# Side-chain changes in a minibinder against a Limnohabitans cupin

Target, a cupin from unclassified Limnohabitans: MSHASQLPDCDHSPTGIDGVTWNIMGQVYTPKQYDDKQFVWHATFPEESFVPPHTHPEQDEYLSPLNGSVEVVIEGVRTIVRTGEIGYLPKGIPHAFYNNSGKVVQAIFWAEPAGELPALYRRIHNIANPRKVTEISPEFGVVFEQPISSAR

Starting design, an 89-residue helical minibinder: SKEEIDKAWNKLSPKLPPPFSWMIYFMLLDVFEGKISEEDKQEIKELLKELAESKGDVEKAKEIFRRYRQAKREIEKDLKELEELEKEQ

The predicted pose of the binder on its target:
């Protein structure tokens, strides 16, 4: 009997619901389950993947790495979410992600409620220009950080 | 302007792996649209220059982004402290 248990077929997760896979700024997202109450997706983060500070005003978000770790910044406070842990990203609170682990990281994400996230990912699929993403996202309930401002 | 940011982004982004696209964009956004001192903008411009000169070297890019993140935190801290002082008047 091998030392490894029968593992889930994680390498088969490139297929999403109805075969959907999204290219989100070089990260690969596949929807796994959604309804009005929640949206669950698998994300593949290449090395050095960065998701800049952004806010989900109406959604709680969670992540759990399937391998490695992800740096999460919540209101400027850095923490590491490791394989087997769950990171909580409260609605209305700015957060960012960074894969500085030195390897490709795969993680399960979910949001409660689903809101317009599936529609957002469909809309920005294959958009390479970050400016366009930041301009589109507010329509779908995701607000990215603004330029640094000295309020005068 | 959007046009200046897009032009600079299109020039820089192909030289680095796609994951760096976001950071390049935010550095440019701070330089061209940020409401910060010219001295602070110049600091970020020097980091962009170093990034352009790195010619796709991932380890140099990682160090430049670390320095950018640190600089941004310091600028934001200074702006917050200034705002608090103005409220005390």
């Amino acid at each position: 009997m091998s030392h490894a248990s029968q593992l889930p077929d994680c390498d088969h997760s490139p297929t999403g619901i109805d075969g959907v896979t999204w290219n989100i700024m070089g990260q690969v997202y596949t929807p796994k389950q959604y309804d009005d109450k929640q949206f669950v997706w698998h994300a593949t983060f290449p090395e050095e993947s960065f998701v800049p500070p952004h806010t989900h005003p109406e959604q709680d978000e969670y992540l759990s790495p399937l391998n490695g770790s992800v740096e999460v910044v919540i209101e400027g406070v850095r923490t590491i979410v490791r394989t087997g842990e769950i990171g909580y990203l409260p609605k209305g609170i700015p957060h960012a992600f960074y894969n500085n682990s030195g390897k490709v990281v795969q993680a399960i994400f979910w949001a409660e409620p689903a809101g317009e996230l599936p529609a957002l990912y469909r809309r920005i699929h294959n958009i390479a220009n970050p400016r366009k993403v930041t301009e589109i996202s507010p329509e779908f309930g995701v607000v990215f950080e603004q330029p640094i401002s000295s309020a005068r | 302007s959007k046009e200046e940011i897009d032009k600079a982004w299109n020039k820089l982004s192909p030289k680095l792996p796609p994951p760096f696209s976001w950071m390049i964009y935010f550095m440019l956004l701070d330089v061209f649209e940020g409401k910060i001192s010219e001295e602070d903008k110049q600091e970020i411009k020097e980091l962009l220059k170093e990034l352009a000169e790195s010619k796709g070297d991932v380890e140099k890019a990682k160090e430049i982004f670390r320095r950018y993140r640190q600089a941004k935190r310091e600028i934001e801290k200074d702006l917050k402290e200034l705002e608090e002082l103005e409220k005390e008047q």

The site comprised the target's strand around Phe50 and its flanking loops, the helix from Pro130 to Glu135, the tail from Phe144 onward, and a patch around Tyr98. All structures and binding outcomes were computed, and none was measured. Below, mutated residues belong to the binder and their contact partners to the target.

## Trial 1: Trp9Phe, Trp22Ile, Tyr25Asp

Trp9, in helix 1, lay against Ala128, Asn129 and Pro130. In helix 2, Trp22 nestled among Met25, Phe50, Pro52, Pro130, Val133, Thr134 and Phe144, while Tyr25 touched Pro130 and Arg131 and hydrogen-bonded to Thr134.

The predicted grip loosened sharply, and the variant was discarded. It could not be placed reliably on the target. Shrinking these aromatic side chains together probably removed too much nonpolar packing.

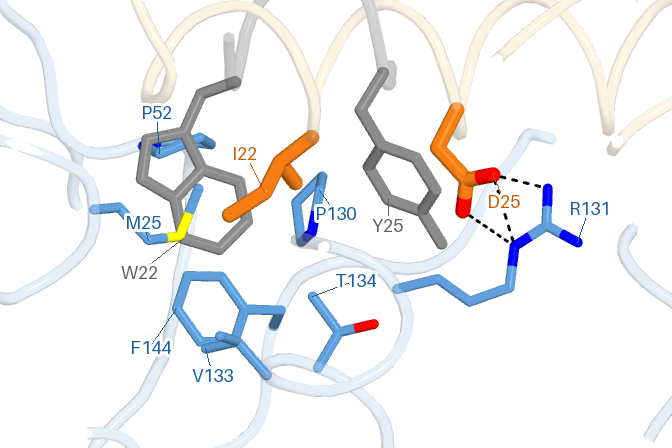
Trp22Ile and Tyr25Asp near target Met25, Pro130 and Arg131, with old side chains gray, new ones orange and target residues blue. Each close-up shows one of several predicted models, with close polar atoms joined by dashes; the discussion ignores those that don't recur across predictions.

## Trial 2: Asp6Arg

Asp6, in helix 1, formed a salt bridge with Arg131 and a hydrogen bond with Asn129.

The starting design remained by far the better predicted binder. Arg6 found no stable partner, and binder Lys2 lost its salt bridge to Glu135. Repulsion between the new arginine and Arg131 was a likely cause.

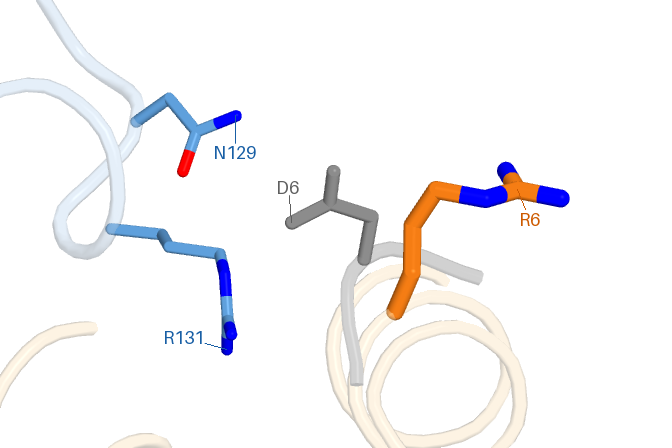
Asp6Arg beside target Asn129 and Arg131.

## Trial 3: Asp6Met, Lys62Val, Arg69Phe

Asp6 paired with Arg131. In helix 4, Lys62 paired with Glu48, and Arg69 paired with Glu71 while resting on Tyr98.

The combination was strongly unfavorable for predicted binding and was dropped. No dependable pose emerged. Nonpolar side chains could not replace the salt bridges, which plausibly contributed.

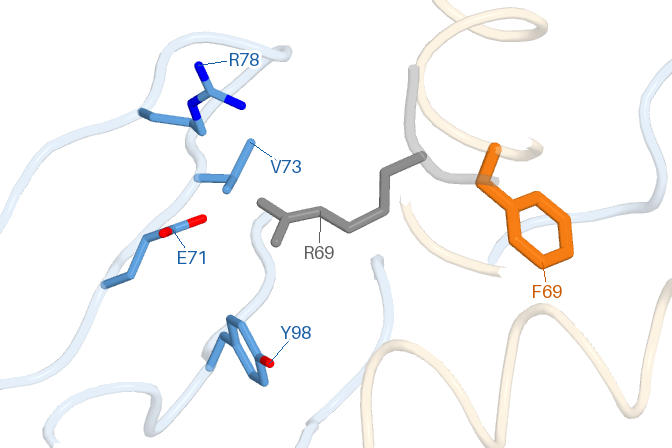
Arg69Phe, overlaid on the earlier pose, near target Glu71, Arg78 and Tyr98.

## Trial 4: Tyr25Trp, Leu82Ile, Glu86Leu

Tyr25 lay on Pro130 and Arg131 and hydrogen-bonded to Thr134. Leu82 and Glu86, in helix 4, had no lasting target contact.

The modelled grip weakened, so the starting design stayed. Trp25 kept the packing but not the hydrogen bond, and the other new residues remained off the interface. Binder Lys2 and Asp6 also lost their bonds to Glu135 and Asn129, suggesting that the bulkier ring disturbed helix 1.

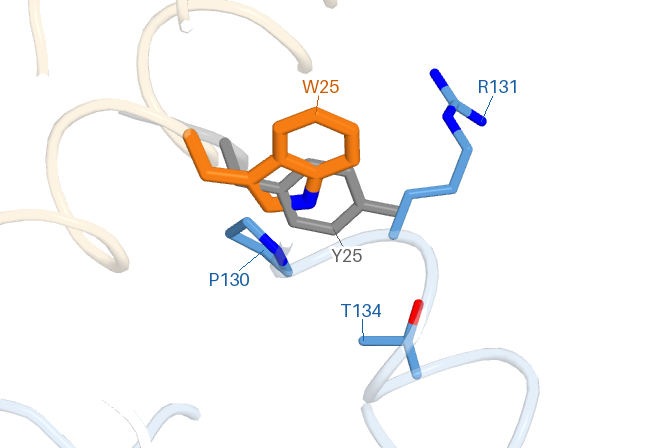
Tyr25Trp beside target Pro130, Arg131 and Thr134.

## Trial 5: Trp9Glu, Trp22Leu, Arg69Tyr

Trp9 covered Ala128 through Pro130, Trp22 filled the pocket around Phe50 and Phe144, and Arg69 paired with Glu71.

The running best was predicted to bind far better and was retained. The variant's placement was uncertain. As in trial 1, both tryptophans had been removed, which pointed to their importance without separating their roles.

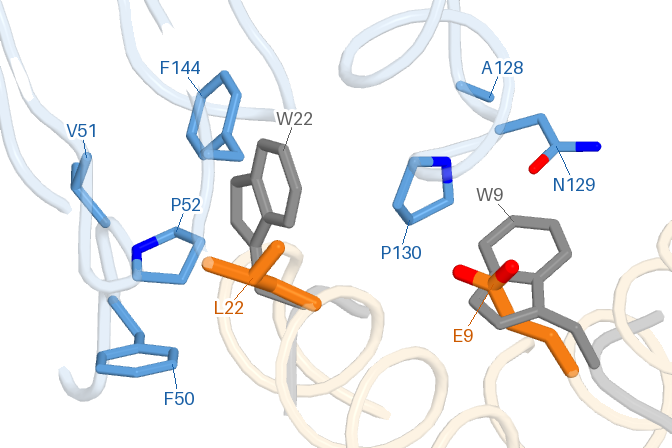
Trp22Leu and Trp9Glu, overlaid on the earlier pose, near target Phe50, Pro52 and Pro130.

## Trial 6: Phe26Trp

Phe26, in helix 2, rested against Pro52 and Glu145.

The mutation was favorable for predicted binding, and the variant became the running best. Trp26 contacted Phe50, Pro52 and Pro53, and binder Pro19 gained Gly26 and Pro46. The larger indole probably covered the aromatic and proline surface more fully, outweighing polar bonds lost by binder Asp6, Asp30 and Lys72.

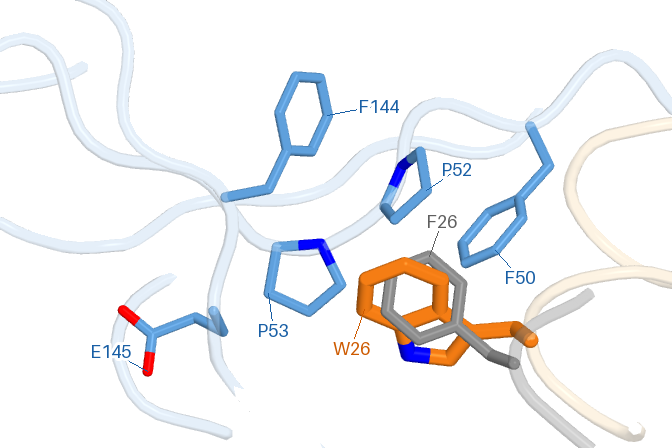
Phe26Trp near target Phe50, Pro52, Pro53 and Glu145.

## Trial 7: Pro18Gln, Arg69Lys, Asp78Val

Pro18, in helix 2, only grazed Met25 and Gly26. Arg69 paired with Glu71 and touched Tyr98, but sat near the like-charged Arg78. Binder Asp78, in helix 4, had no regular partner.

The predicted grip tightened, and all three mutations were carried forward. Gln18 hydrogen-bonded to Asn23 and packed against Met25 and Gly26. Lys69 kept Tyr98, paired with Glu48 and hydrogen-bonded to Asn100, while Val78 stayed off the interface. The new polar bonds could explain the gain, although no mutation was isolated.

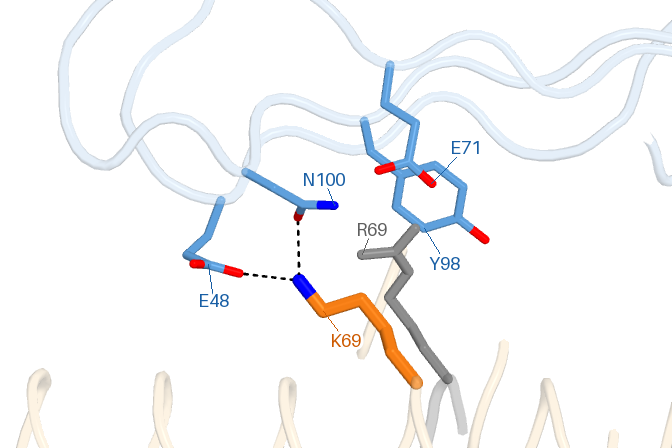
Arg69Lys among target Glu48, Glu71, Tyr98 and Asn100.

## Trial 8: Lys2Arg, Pro19Arg, Lys62Glu

Lys2, in helix 1, paired with Glu135, and Pro19, in helix 2, touched Gly26 and Pro46. Lys62 lay along Glu47 and Glu48, forming a salt bridge with the former.

The variant roughly matched the running best as a predicted binder and was not adopted. Arg2 kept the Glu135 pairing, Arg19 hydrogen-bonded to the Glu47 backbone, and Glu62 touched Glu48 without a salt bridge. Either gains offset losses or these positions mattered little.

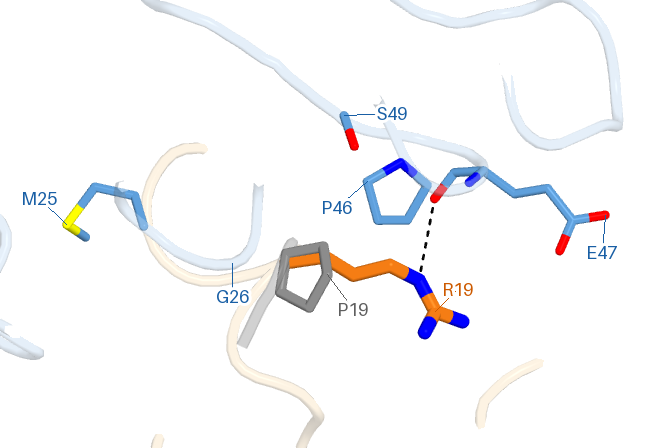
Pro19Arg near target Gly26, Pro46 and Glu47.

## Trial 9: Lys2Ala, Asp30Glu, Lys69Leu

Lys2 paired with Glu135, Asp30 in helix 2 brushed Pro147, and Lys69 engaged Glu48, Tyr98 and Asn100.

The set was highly unfavorable for modelled binding and was rejected. Ala2 touched Arg131, Glu30 packed against Pro147, and Leu69 retained only Tyr98. Losing both lysines' polar bonds probably outweighed the added packing.

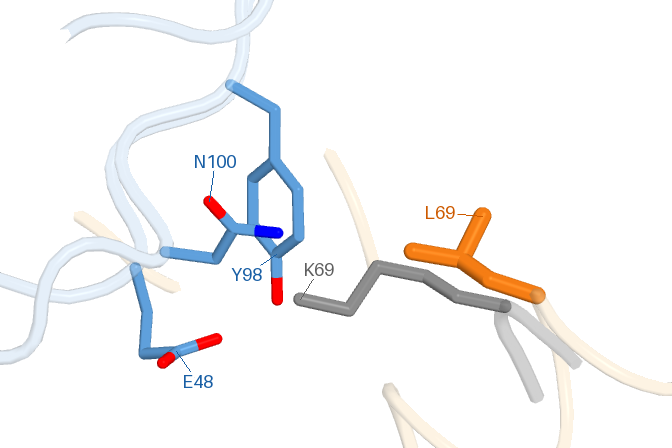
Lys69Leu near target Glu48, Tyr98 and Asn100.

## Trial 10: Pro19Ser

Pro19 sat against Gly26 and Pro46.

The predicted grip was essentially unchanged, and proline stayed. Ser19 made the same contacts, suggesting that they did not require the proline ring.

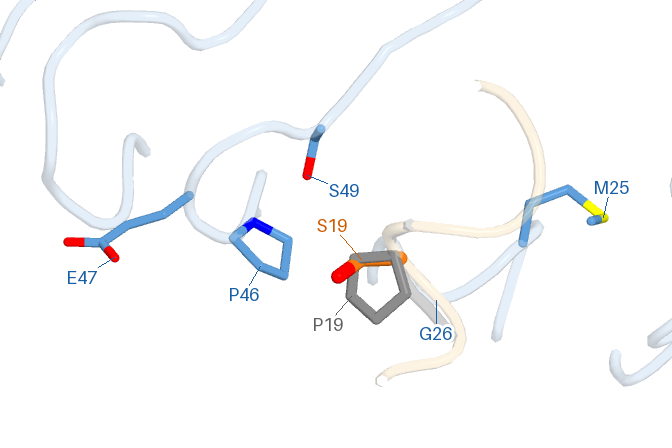
Pro19Ser beside target Gly26 and Pro46.

## Trial 11: Trp26Leu, Lys35Thr, Lys62Arg

Trp26 covered Phe50, Pro52 and Pro53. Lys35, in a loop, touched Ser149 and bonded to Ser150 through its backbone, while Lys62 paired with Glu47.

The running best remained the stronger predicted binder. Leu26 no longer reached Pro53, Thr35 preserved the backbone bonding, and Arg62 switched to Glu48. Binder Gln18 also lost its bond to Asn23. Reduced coverage at position 26 was a plausible cause, consistent with trial 6.

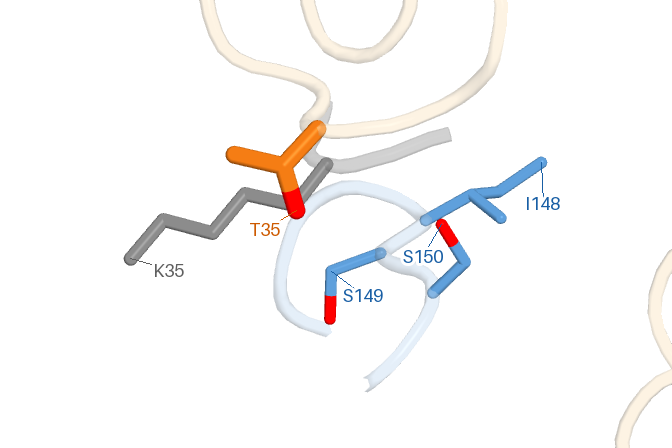
Lys35Thr beside target Ile148, Ser149 and Ser150, with the earlier binder overlaid on the new pose.

## Trial 12: Pro19Lys, Met23Ile, Arg73Lys

Pro19 touched Gly26 and Pro46, and Met23, in helix 2, spanned Phe50 and Tyr98. Arg73, in helix 4, lay against Arg78 despite their like charges.

The changes were unfavorable for computed binding and were not kept. Lys19 hydrogen-bonded to the Glu47 backbone, Ile23 lost Tyr98, and Lys73 had no persistent contact. Binder Phe20 and Lys62 lost Glu48 and Glu47, respectively. Branched isoleucine may have lacked methionine's reach, although its effect was not isolated.

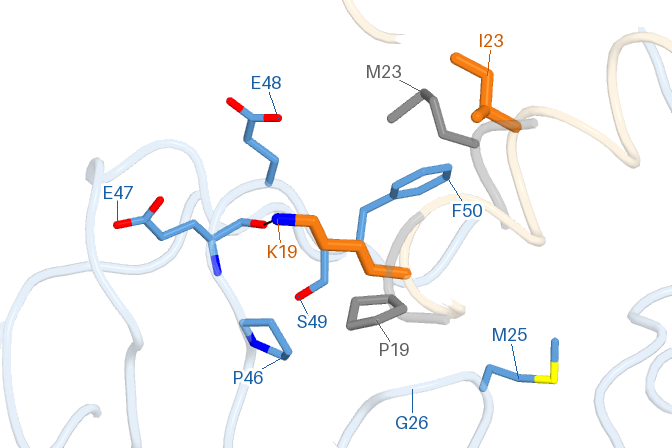
Pro19Lys and Met23Ile near target Pro46, Glu47, Ser49 and Phe50.

## Trial 13: Lys2Arg, Asp6Tyr, Lys35Glu

Lys2 and Asp6 paired with Glu135 and Arg131, respectively, and Lys35 ran alongside Ser149 and Ser150.

The modelled grip was about the same, leaving the running best in place. Arg2 only skimmed Arg131, Tyr6 rested on Asn129, and Glu35 kept backbone bonds to the tail while hydrogen-bonding to Ser149. Both helix 1 salt bridges thus appeared dispensable here, supporting repulsion as the explanation for trial 2.

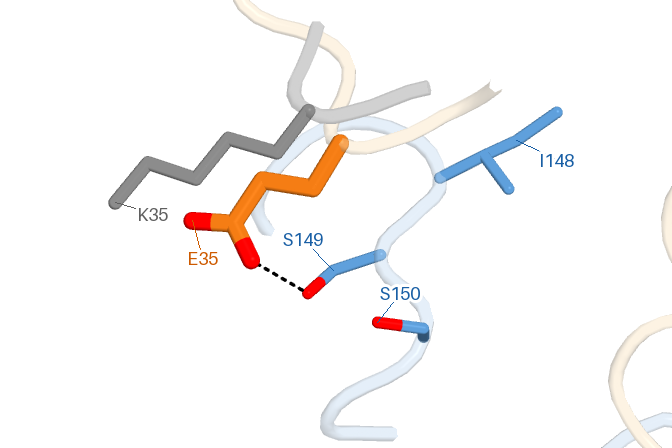
Lys35Glu beside target Ile148, Ser149 and Ser150.

## Trial 14: Lys35Glu

Lys35, here mutated alone, touched Ser149 and made backbone bonds to Ser150.

The variant was about equal to the running best in predicted binding, and lysine was retained. Glu35 still touched Ser149 and bonded backbone to backbone with Ile148. Reliance on the main chain probably explained why reversing the charge mattered so little.

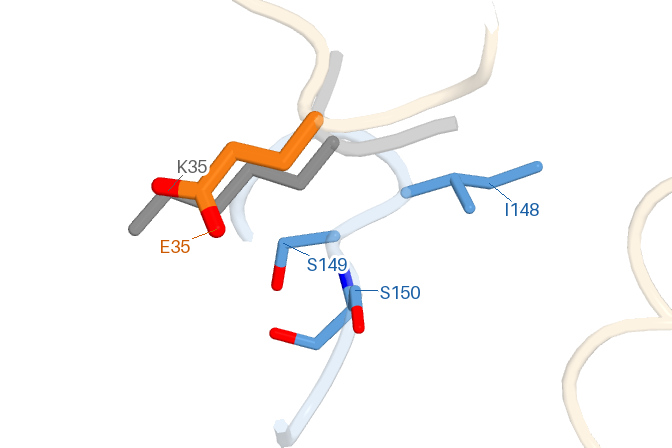
Lys35Glu, as a single mutation, near target Ile148, Ser149 and Ser150.

## Trial 15: Pro19Gly, Phe20Trp, Ser21Gln

In helix 2, Pro19 touched Gly26 and Pro46, Phe20 lay on Glu48, and Ser21 grazed Met25, Ala128 and Pro130.

The combination was very unfavorable for predicted binding and was discarded. Gly19 made only glancing contact, Trp20 touched Glu48 and Ser49 and bonded to the Glu47 backbone, and Gln21 packed against Met25. Binder Gln18 lost Asn23 and Met25. A flexible glycine beside bulkier neighbors may have unsettled this end of the helix.

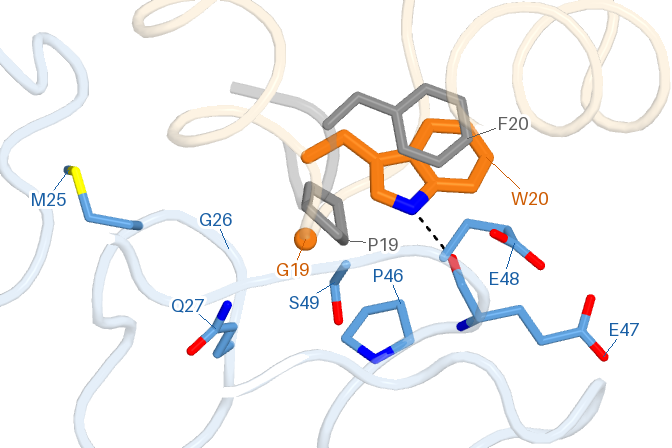
Pro19Gly and Phe20Trp near target Gly26, Pro46, Glu47 and Glu48.

## Final design and target preferences

The best design came from trial 7 and carried Pro18Gln, Phe26Trp, Arg69Lys and Asp78Val. It was predicted to bind far better than the start, with a confidently modelled interface.

Final sequence: SKEEIDKAWNKLSPKLPQPFSWMIYWMLLDVFEGKISEEDKQEIKELLKELAESKGDVEKAKEIFRRYKQAKREIEKVLKELEELEKEQ

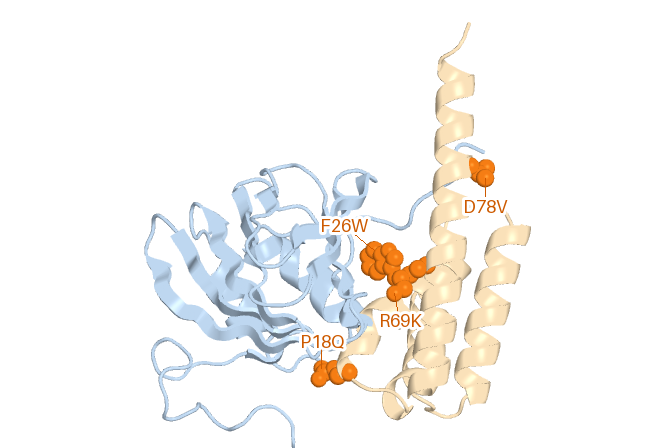
The final complex, with the target pale blue, the binder pale orange and side chains that differ from the start as orange spheres.

The predictions favored large aromatic side chains at the binder's core contacts: Trp22 in the nonpolar pocket, Trp9 and Tyr25 around target Pro130, and Trp26 across target Phe50, Pro52 and Pro53. Of these, only Trp26 was tested alone. Around that core, the favored design used flexible Met23 to reach target Tyr98, polar Gln18 to bond with target Asn23, and positive Lys69 to engage target Glu48 and Asn100.

Binder position 35 tolerated charge reversal, and position 19 tolerated serine. The predictions argued against arginine at position 6, beside target Arg131. On evidence from combined mutations, they also disfavored shrinking the core aromatics, placing leucine or an aromatic at position 69, and pairing glycine at position 19 with bulkier neighbors.